Side-chain changes in a minibinder against Escherichia coli HybE

The starting design is a helical minibinder of 79 residues: PSFDTFMKEQLKKLEKYLEGHPENKELTKILDDIRWLIENGEEEEYESAIFYLLGYLKDKGIKLYDELDSDYREFLASQ

Its target is the hydrogenase-2 operon protein HybE from Escherichia coli: MTEEIAGFQTSPKAQVQAAFEEIARRSMHDLSFLHPSMPVYVSDFTLFEGQWTGCVITPWMLSAVIFPGPDQLWPLRKVSEKIGLQLPYGTMTFTVGELDGVSQYLSCSLMSPLSHSMSIEEGQRLTDDCARMILSLPVTNPDVPHAGRRALLFGRRSGENA

The two are predicted to dock like this:
């Protein structure tokens, strides 16, 4: 029987923020690829097809992230597995990760590493803009059918993988 | 292979390259940072580190780029 992960009943935003802040704290060192001042910032999460969807910016990257929703059961997957998802914006490839103290999740790097010249305000605005963008139809392509893009993350819950 | 194993392999290739090119202080710093990351840091930062290294090698026209870029593509394909 495949192990499964029950989703979050409320937005995991605070838990996700704390987990990434811990990672950032453990990496307090003068590393070339880290932004010199960007704090962890997590967008609001929105339920999209029953999954908590948002973006996170850290000293090393900006990523789209997806966590299991209130009524979802995710099968346990191999960390680093790639999964293609159809979002309103377009098809995006996500990577399975595991966030200590939270759960498995999906991430797609949108910017990695960050430009050192990016201000905190620019970074936080970009994070919120990207969270909205990935759930929006492209302005110039209104004929891409939404129905064709509604395939669920795990190929229909309960007993389907891929 | 694990991302940790992959990064350790890239570190060794970078170390070997720098034995022949000790004048490159910027790349030496990147080496030191990746070494620190592997020993003390978090795996969540590895992608940013490898992209930074690859970006530097490409921007400077360093031929090691071809090998490491190929290695990274093979690593991704093996996942």
């Amino acid at each position: 029987m495949t192990e499964e992960i029950a989703g979050f009943q409320t937005s995991p935003k605070a838990q996700v923020q704390a987990a990434f802040e811990e990672i950032a704290r453990r990496s307090m060192h003068d590393l070339s690829f880290l932004h010199p001042s960007m704090p962890v910032y997590v967008s609001d999460f929105t339920l999209f097809e029953g999954q908590w969807t948002g973006c996170v910016i850290t000293p090393w990257m900006l990523s789209a992230v997806i966590f299991p929703g209130p009524d979802q059961l995710w099968p346990l997957r191999k960390v680093s597995e790639k999964i293609g998802l159809q979002l309103p914006y377009g098809t995006m490839t996500f990577t399975v990760g595991e966030l200590d103290g939270v759960s498995q999740y999906l991430s797609c790097s949108l910017m990695s590493p960050l430009s050192h010249s990016m201000s905190i305000e620019e970074g936080q605005r970009l994070t919120d803009d990207c969270a909205r963008m990935i759930l929006s139809l492209p302005v110039t392509n209104p004929d891409v059918p939404h129905a064709g893009r509604r395939a669920l993350l795990f190929g229909r819950r309960s007993g389907e993988n891929a | 292979p694990s991302f940790d194993t992959f990064m350790k392999e890239q570190l060794k290739k970078l170390e070997k390259y720098l034995e022949g090119h000790p004048e490159n202080k910027e790349l030496t710093k990147i080496l030191d940072d990746i070494r620190w990351l592997i020993e003390n840091g978090e795996e969540e930062e590895y992608e940013s580190a490898i992209f930074y290294l690859l970006g530097y090698l490409k921007d400077k026209g360093i031929k090691l780029y071809d090998e490491l870029d190929s290695d990274y593509r093979e690593f991704l394909a093996s996942q």

All structures and binding outcomes here come from computation, not experiment.

The binder sits on HybE through its second and third helices. Helix 2 runs along the target loop from His29 to Phe33, and the binder's connecting loop meets Ile23 and Arg26 on a target helix. Helix 3 lies against target Phe33, Trp60, Ser112 and Pro113. Each round makes one change to the template, meaning the best design so far.

Round 1 makes S48A in helix 3. Binder Ser48 rests against target Trp60 and Pro113 and hydrogen bonds to Ser112 and the Trp60 backbone. Looking at S48A, the predicted verdict is slightly favorable, and the change enters the template. Alanine keeps the packing and bonds to Ser112 through its backbone, while binder Glu44 gains packing against Trp60. A methyl group probably suits these nonpolar neighbors a little better.

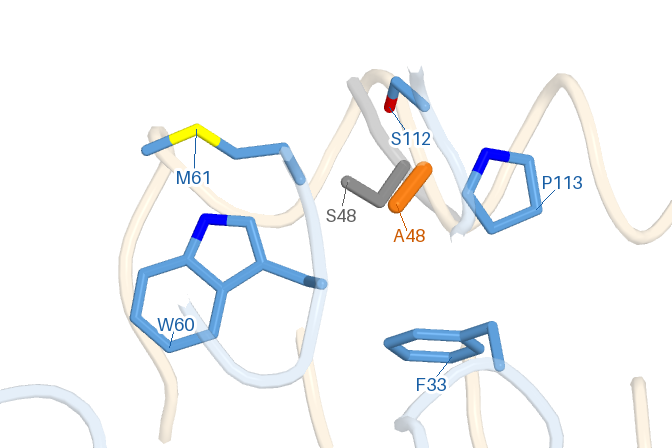
S48A, with the old side chain in gray, the new one in orange, and target Phe33, Trp60, Ser112 and Pro113 in blue. Dashes in these pictures mark polar contacts in a single prediction; some don't hold up in repeat predictions, and the text doesn't count them.

Round 2 tries W36L in helix 2, where the tryptophan lies across target Ser27, His29 and Leu31. With W36L in place, predicted binding falls sharply, so the template stands. Leucine only grazes Leu31, the binder shifts, and its Glu42 loses target Ile23 and Arg26. Leucine seems unable to reach across this stretch and hold the binder in position.

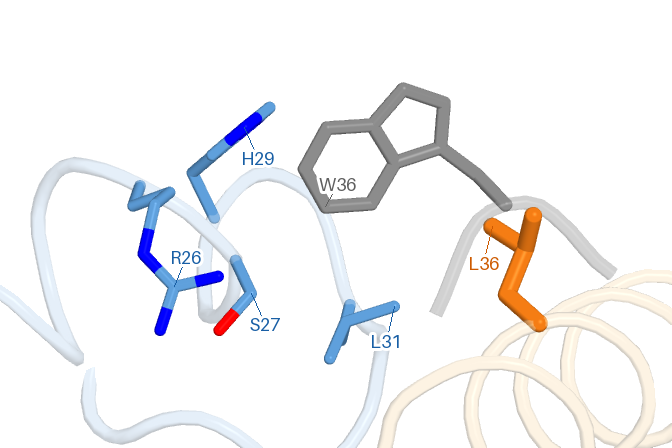
W36L beside target Ser27, His29 and Leu31.

Round 3 makes I30T, at a helix 2 residue that just brushes target Ser32. Adding I30T to the binder should make binding much weaker, and it is dropped. The variant has no reliable placement on HybE. So faint a contact does not explain the loss, though isoleucine may support the binder's own fold.

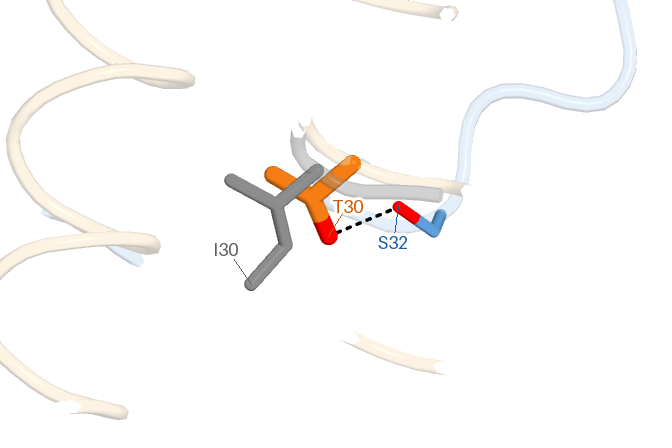
I30T near target Ser32, with the old binder laid onto the new pose.

Round 4 tries K29R in helix 2, where the lysine hydrogen bonds to the backbone of target Asp30. For K29R, the computed verdict is neutral, and lysine stays. Arginine makes no lasting target contact, while binder Gln79 gains a hydrogen bond to target Ser80. The lysine's bond may be worth little, or the new one may offset it.

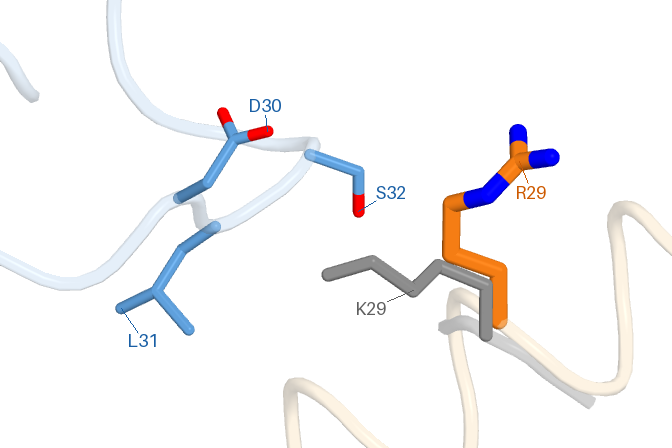
K29R beside target Asp30, Leu31 and Ser32.

Round 5 makes E42D in the connecting loop. Binder Glu42 leans on target Ile23 and forms a salt bridge with Arg26. With E42D in place, modelled binding falls steeply, and the template is unchanged. Aspartate keeps the bridge but not the packing. Despite some new contacts elsewhere, binder Glu44 loses target Trp60 and binder Trp36 loses target Ser27. Holding the bridge with a shorter side chain may pull these neighbors out of place.

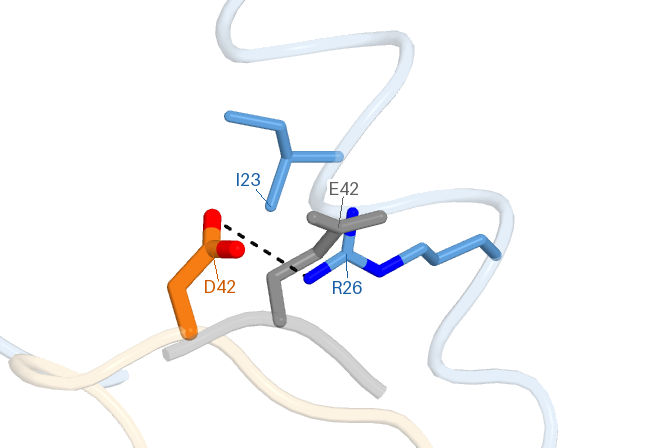
E42D with target Ile23 and Arg26.

Round 6 tries A48Y, replacing the alanine that sits against target Trp60, Ser112 and Pro113. Adding A48Y is expected to weaken binding greatly, so alanine remains. No dependable bound arrangement emerges. A site that accepts serine and alanine probably has no room for an aromatic ring.

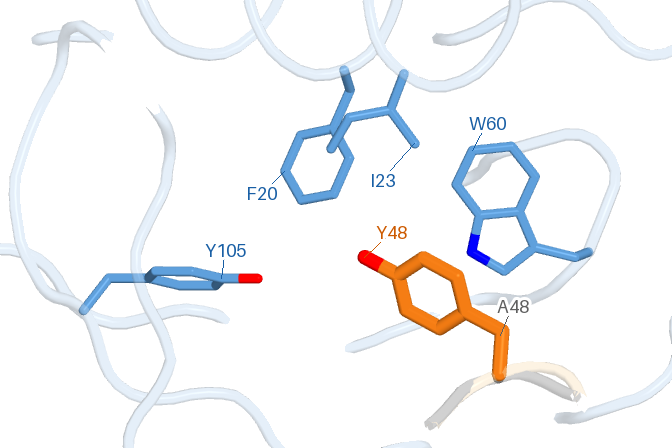
A48Y near target Phe20, Ile23, Trp60 and Tyr105, with the old binder overlaid on the new pose.

Round 7 makes D33F in helix 2. Binder Asp33 touches target Leu31 and hydrogen bonds to both the side chain and backbone of Ser32. Looking at D33F, the predicted verdict is strongly unfavorable, and it is set aside. The binder's position becomes uncertain. Phenylalanine's ring can form neither bond, which likely removes an anchor on the target loop.

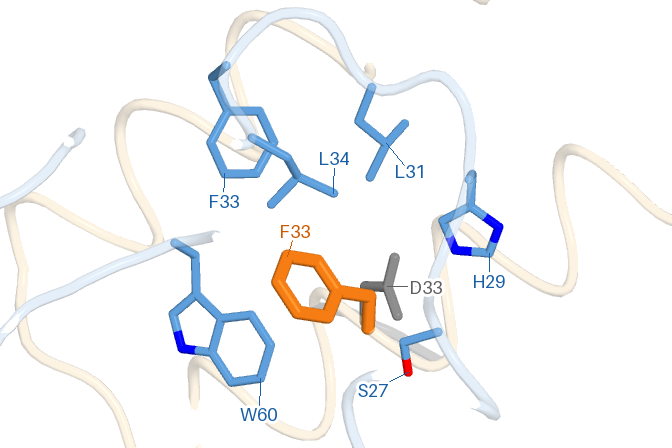
D33F among target Ser27, Leu31, Phe33 and Trp60, with the old binder superimposed on the new pose.

Round 8 tries D33S, putting a small polar residue where aspartate meets target Leu31 and Ser32. With D33S in place, computed binding falls far below that of the template, which keeps Asp33. The binder docks differently, with its Ser33 bonding to the backbone of target Ser27. Bulk alone therefore cannot explain both losses here, and the loop appears to need the carboxylate.

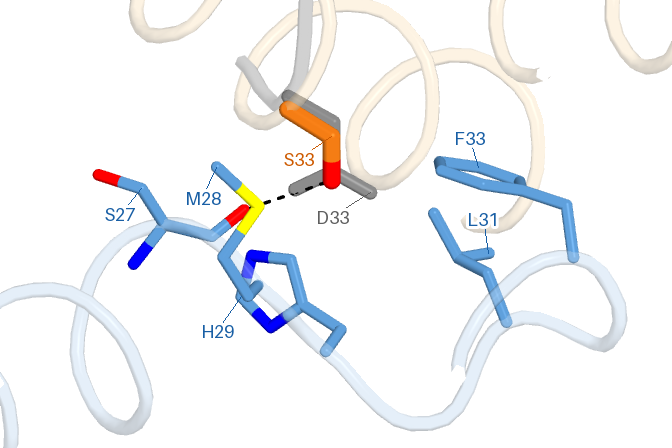
D33S near target Ser27, Met28 and His29, with the old binder laid onto the new pose.

Round 9 makes W36Y, offering a different aromatic ring where tryptophan covers target Ser27, His29 and Leu31. Adding W36Y should make predicted binding weaker, and it is not kept. Tyrosine touches Ser27 and Leu31 and bonds to the Ser27 backbone, but misses His29. As with leucine, binder Glu42 loses its target partners, suggesting that contact with His29 helps align the binder.

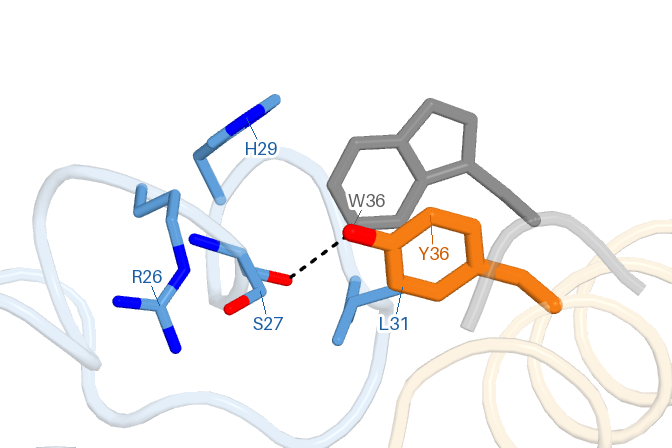
W36Y beside target Arg26, Ser27, His29 and Leu31.

Round 10 tries E74A in helix 4, where the glutamate has no stable contact with HybE. The modelled verdict on E74A is neutral, and the template stands. Alanine makes no contact either, and small rearrangements around binder residues 42 to 44 have no net effect. The position is probably too remote to matter.

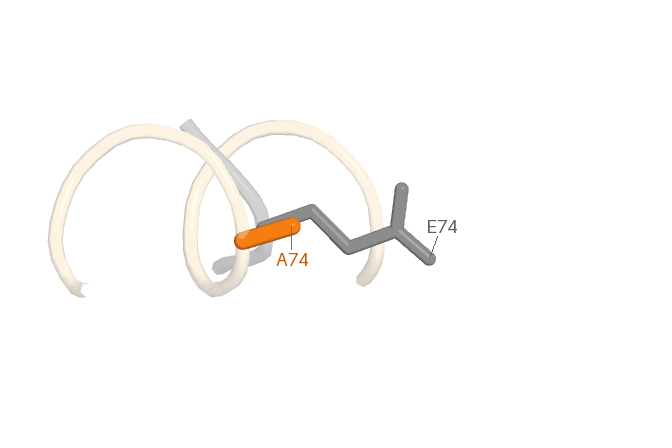
E74A, with no target residue close enough to draw.

Round 11 makes Y52H in helix 3, where the tyrosine presses against target Ser32, Phe33 and Pro113. With Y52H in place, predicted binding falls, so tyrosine stays. Histidine still touches Ser32 and Phe33 and adds a hydrogen bond to Ser32, but loses Pro113. The larger ring likely helps by spanning two target loops.

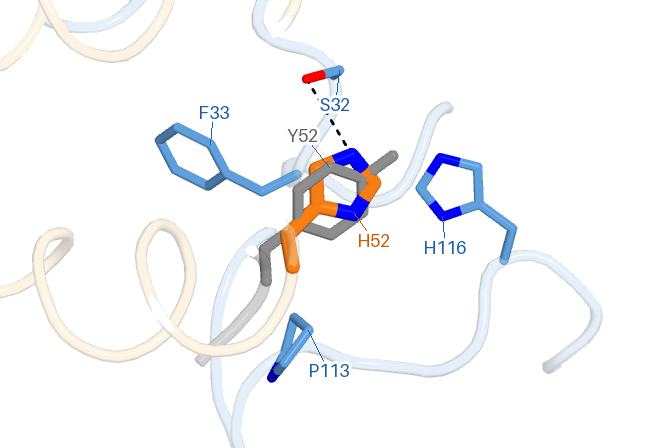
Y52H with target Ser32, Phe33, Pro113 and His116.

Round 12 tries W36E, placing an acid where tryptophan meets target Ser27, His29 and Leu31. Adding W36E is expected to leave binding about the same, and the template keeps tryptophan. Glutamate lies against His29 and Leu31 and hydrogen bonds to His29. Binder Glu42 loses target Ile23 but keeps its salt bridge. Across the residues tried at position 36, reaching His29 seems to matter more than being aromatic or hydrophobic.

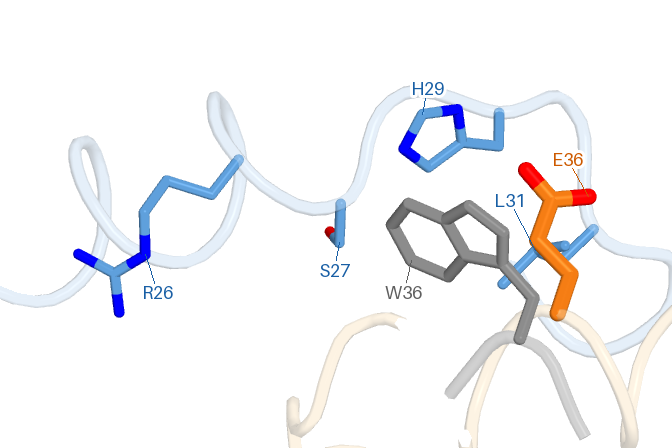
W36E beside target Ser27, His29 and Leu31.

Round 13 makes E45L in helix 3. Binder Glu45 hydrogen bonds to target Ser27 and rests against Trp60. Looking at E45L, the predicted verdict is favorable, and it joins S48A in the template. Leucine nestles against target Ser27, Phe33 and Trp60, and binder Trp36 gains a hydrogen bond to target His29. A nonpolar side chain probably avoids the cost of stripping water from a charge in this aromatic patch.

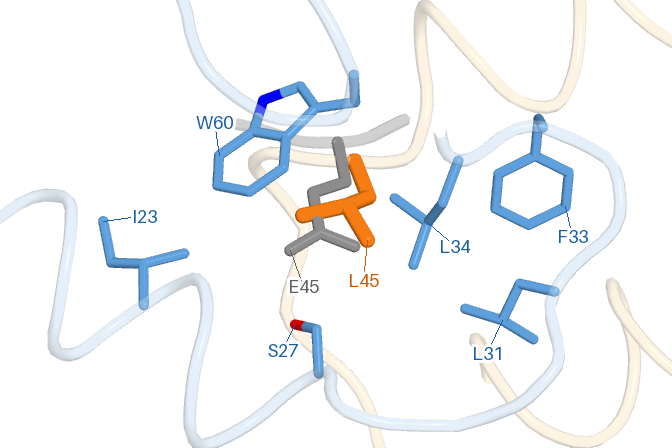
E45L among target Ser27, Phe33, Leu34 and Trp60.

Round 14 tries E44I next door, where the glutamate lies against target Ile23 and Trp60. With E44I in place, computed binding rises slightly, and the change is carried forward. Isoleucine touches only Trp60, so the contacts alone do not explain the gain. Removing another charge from a largely nonpolar surface may help.

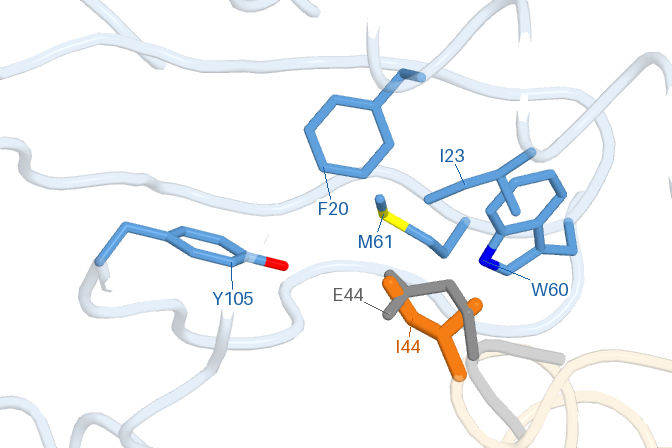
E44I with target Phe20, Ile23, Trp60 and Tyr105.

Round 15 makes L45M. In the current template, binder Leu45 contacts target Trp60. Adding L45M should make little difference to predicted binding, and leucine remains. Methionine keeps Trp60 and also reaches target Ser27. Nonpolar character appears to count for more here than exact shape.

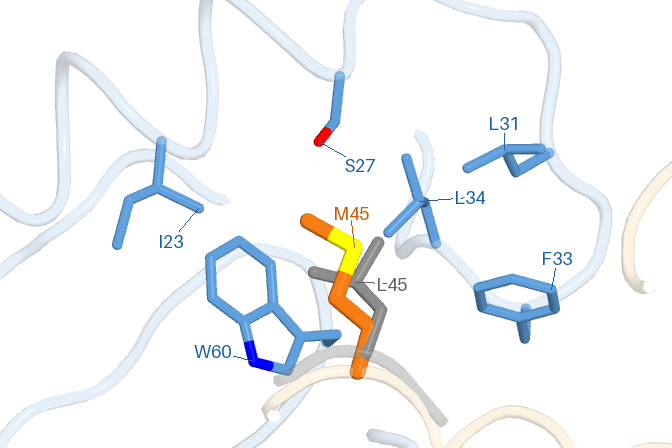
L45M among target Ser27, Phe33 and Trp60.

Round 16 tries K29E. Binder Lys29 now forms a salt bridge with target Asp30 and also bonds to its backbone. For K29E, the computed verdict is unfavorable, and the template stands. Glutamate holds no lasting contact with HybE. Since arginine lost contact without penalty in round 4, the likely cost is a negative charge near Asp30.

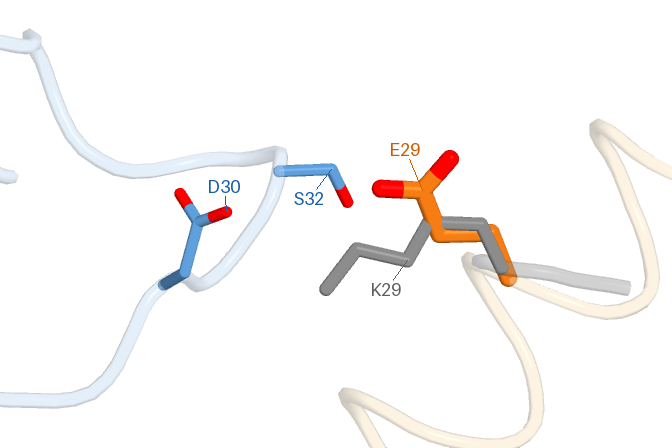
K29E near target Asp30 and Ser32.

Round 17 repeats K29R on the updated template, where the lysine has both links to target Asp30. With K29R in place, modelled binding stays level, and lysine is retained. This time arginine reproduces the salt bridge and the backbone bond, so either positive residue seems to serve.

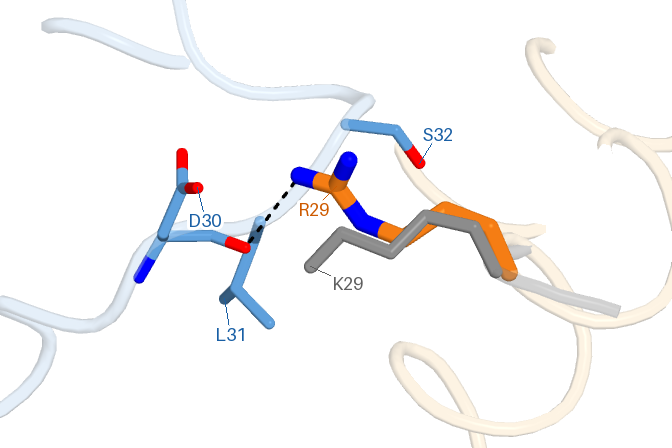
K29R with target Asp30, Leu31 and Ser32.

The best design carries S48A, E45L and E44I. Its interface is modelled with confidence, and it is predicted to bind far better than the start.

Final sequence: PSFDTFMKEQLKKLEKYLEGHPENKELTKILDDIRWLIENGEEILYEAAIFYLLGYLKDKGIKLYDELDSDYREFLASQ

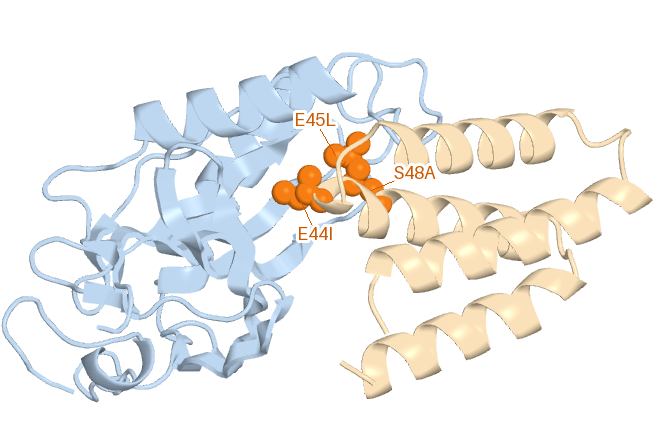
The final complex, with HybE in pale blue, the binder in pale orange, and side chains that differ from the start as orange spheres.

On binder helix 3, the predictions favor a nonpolar face against target Trp60: isoleucine at 44, leucine or methionine at 45, and a small residue, preferably alanine, at 48. They also favor binder Tyr52 spanning target Phe33 and Pro113. Along helix 2 and the connecting loop, they favor Asp33 bonded to target Ser32, tryptophan or glutamate at 36 reaching target His29, lysine or arginine at 29 near target Asp30, and the full length of Glu42 paired with target Arg26.

The predictions argue against bulk at binder position 48, an acid at 29 or 45, leucine or tyrosine at 36, and histidine at 52. They also disfavor shortening Glu42, giving up the Asp33 carboxylate, or replacing Ile30 with threonine, even though that residue hardly meets the target.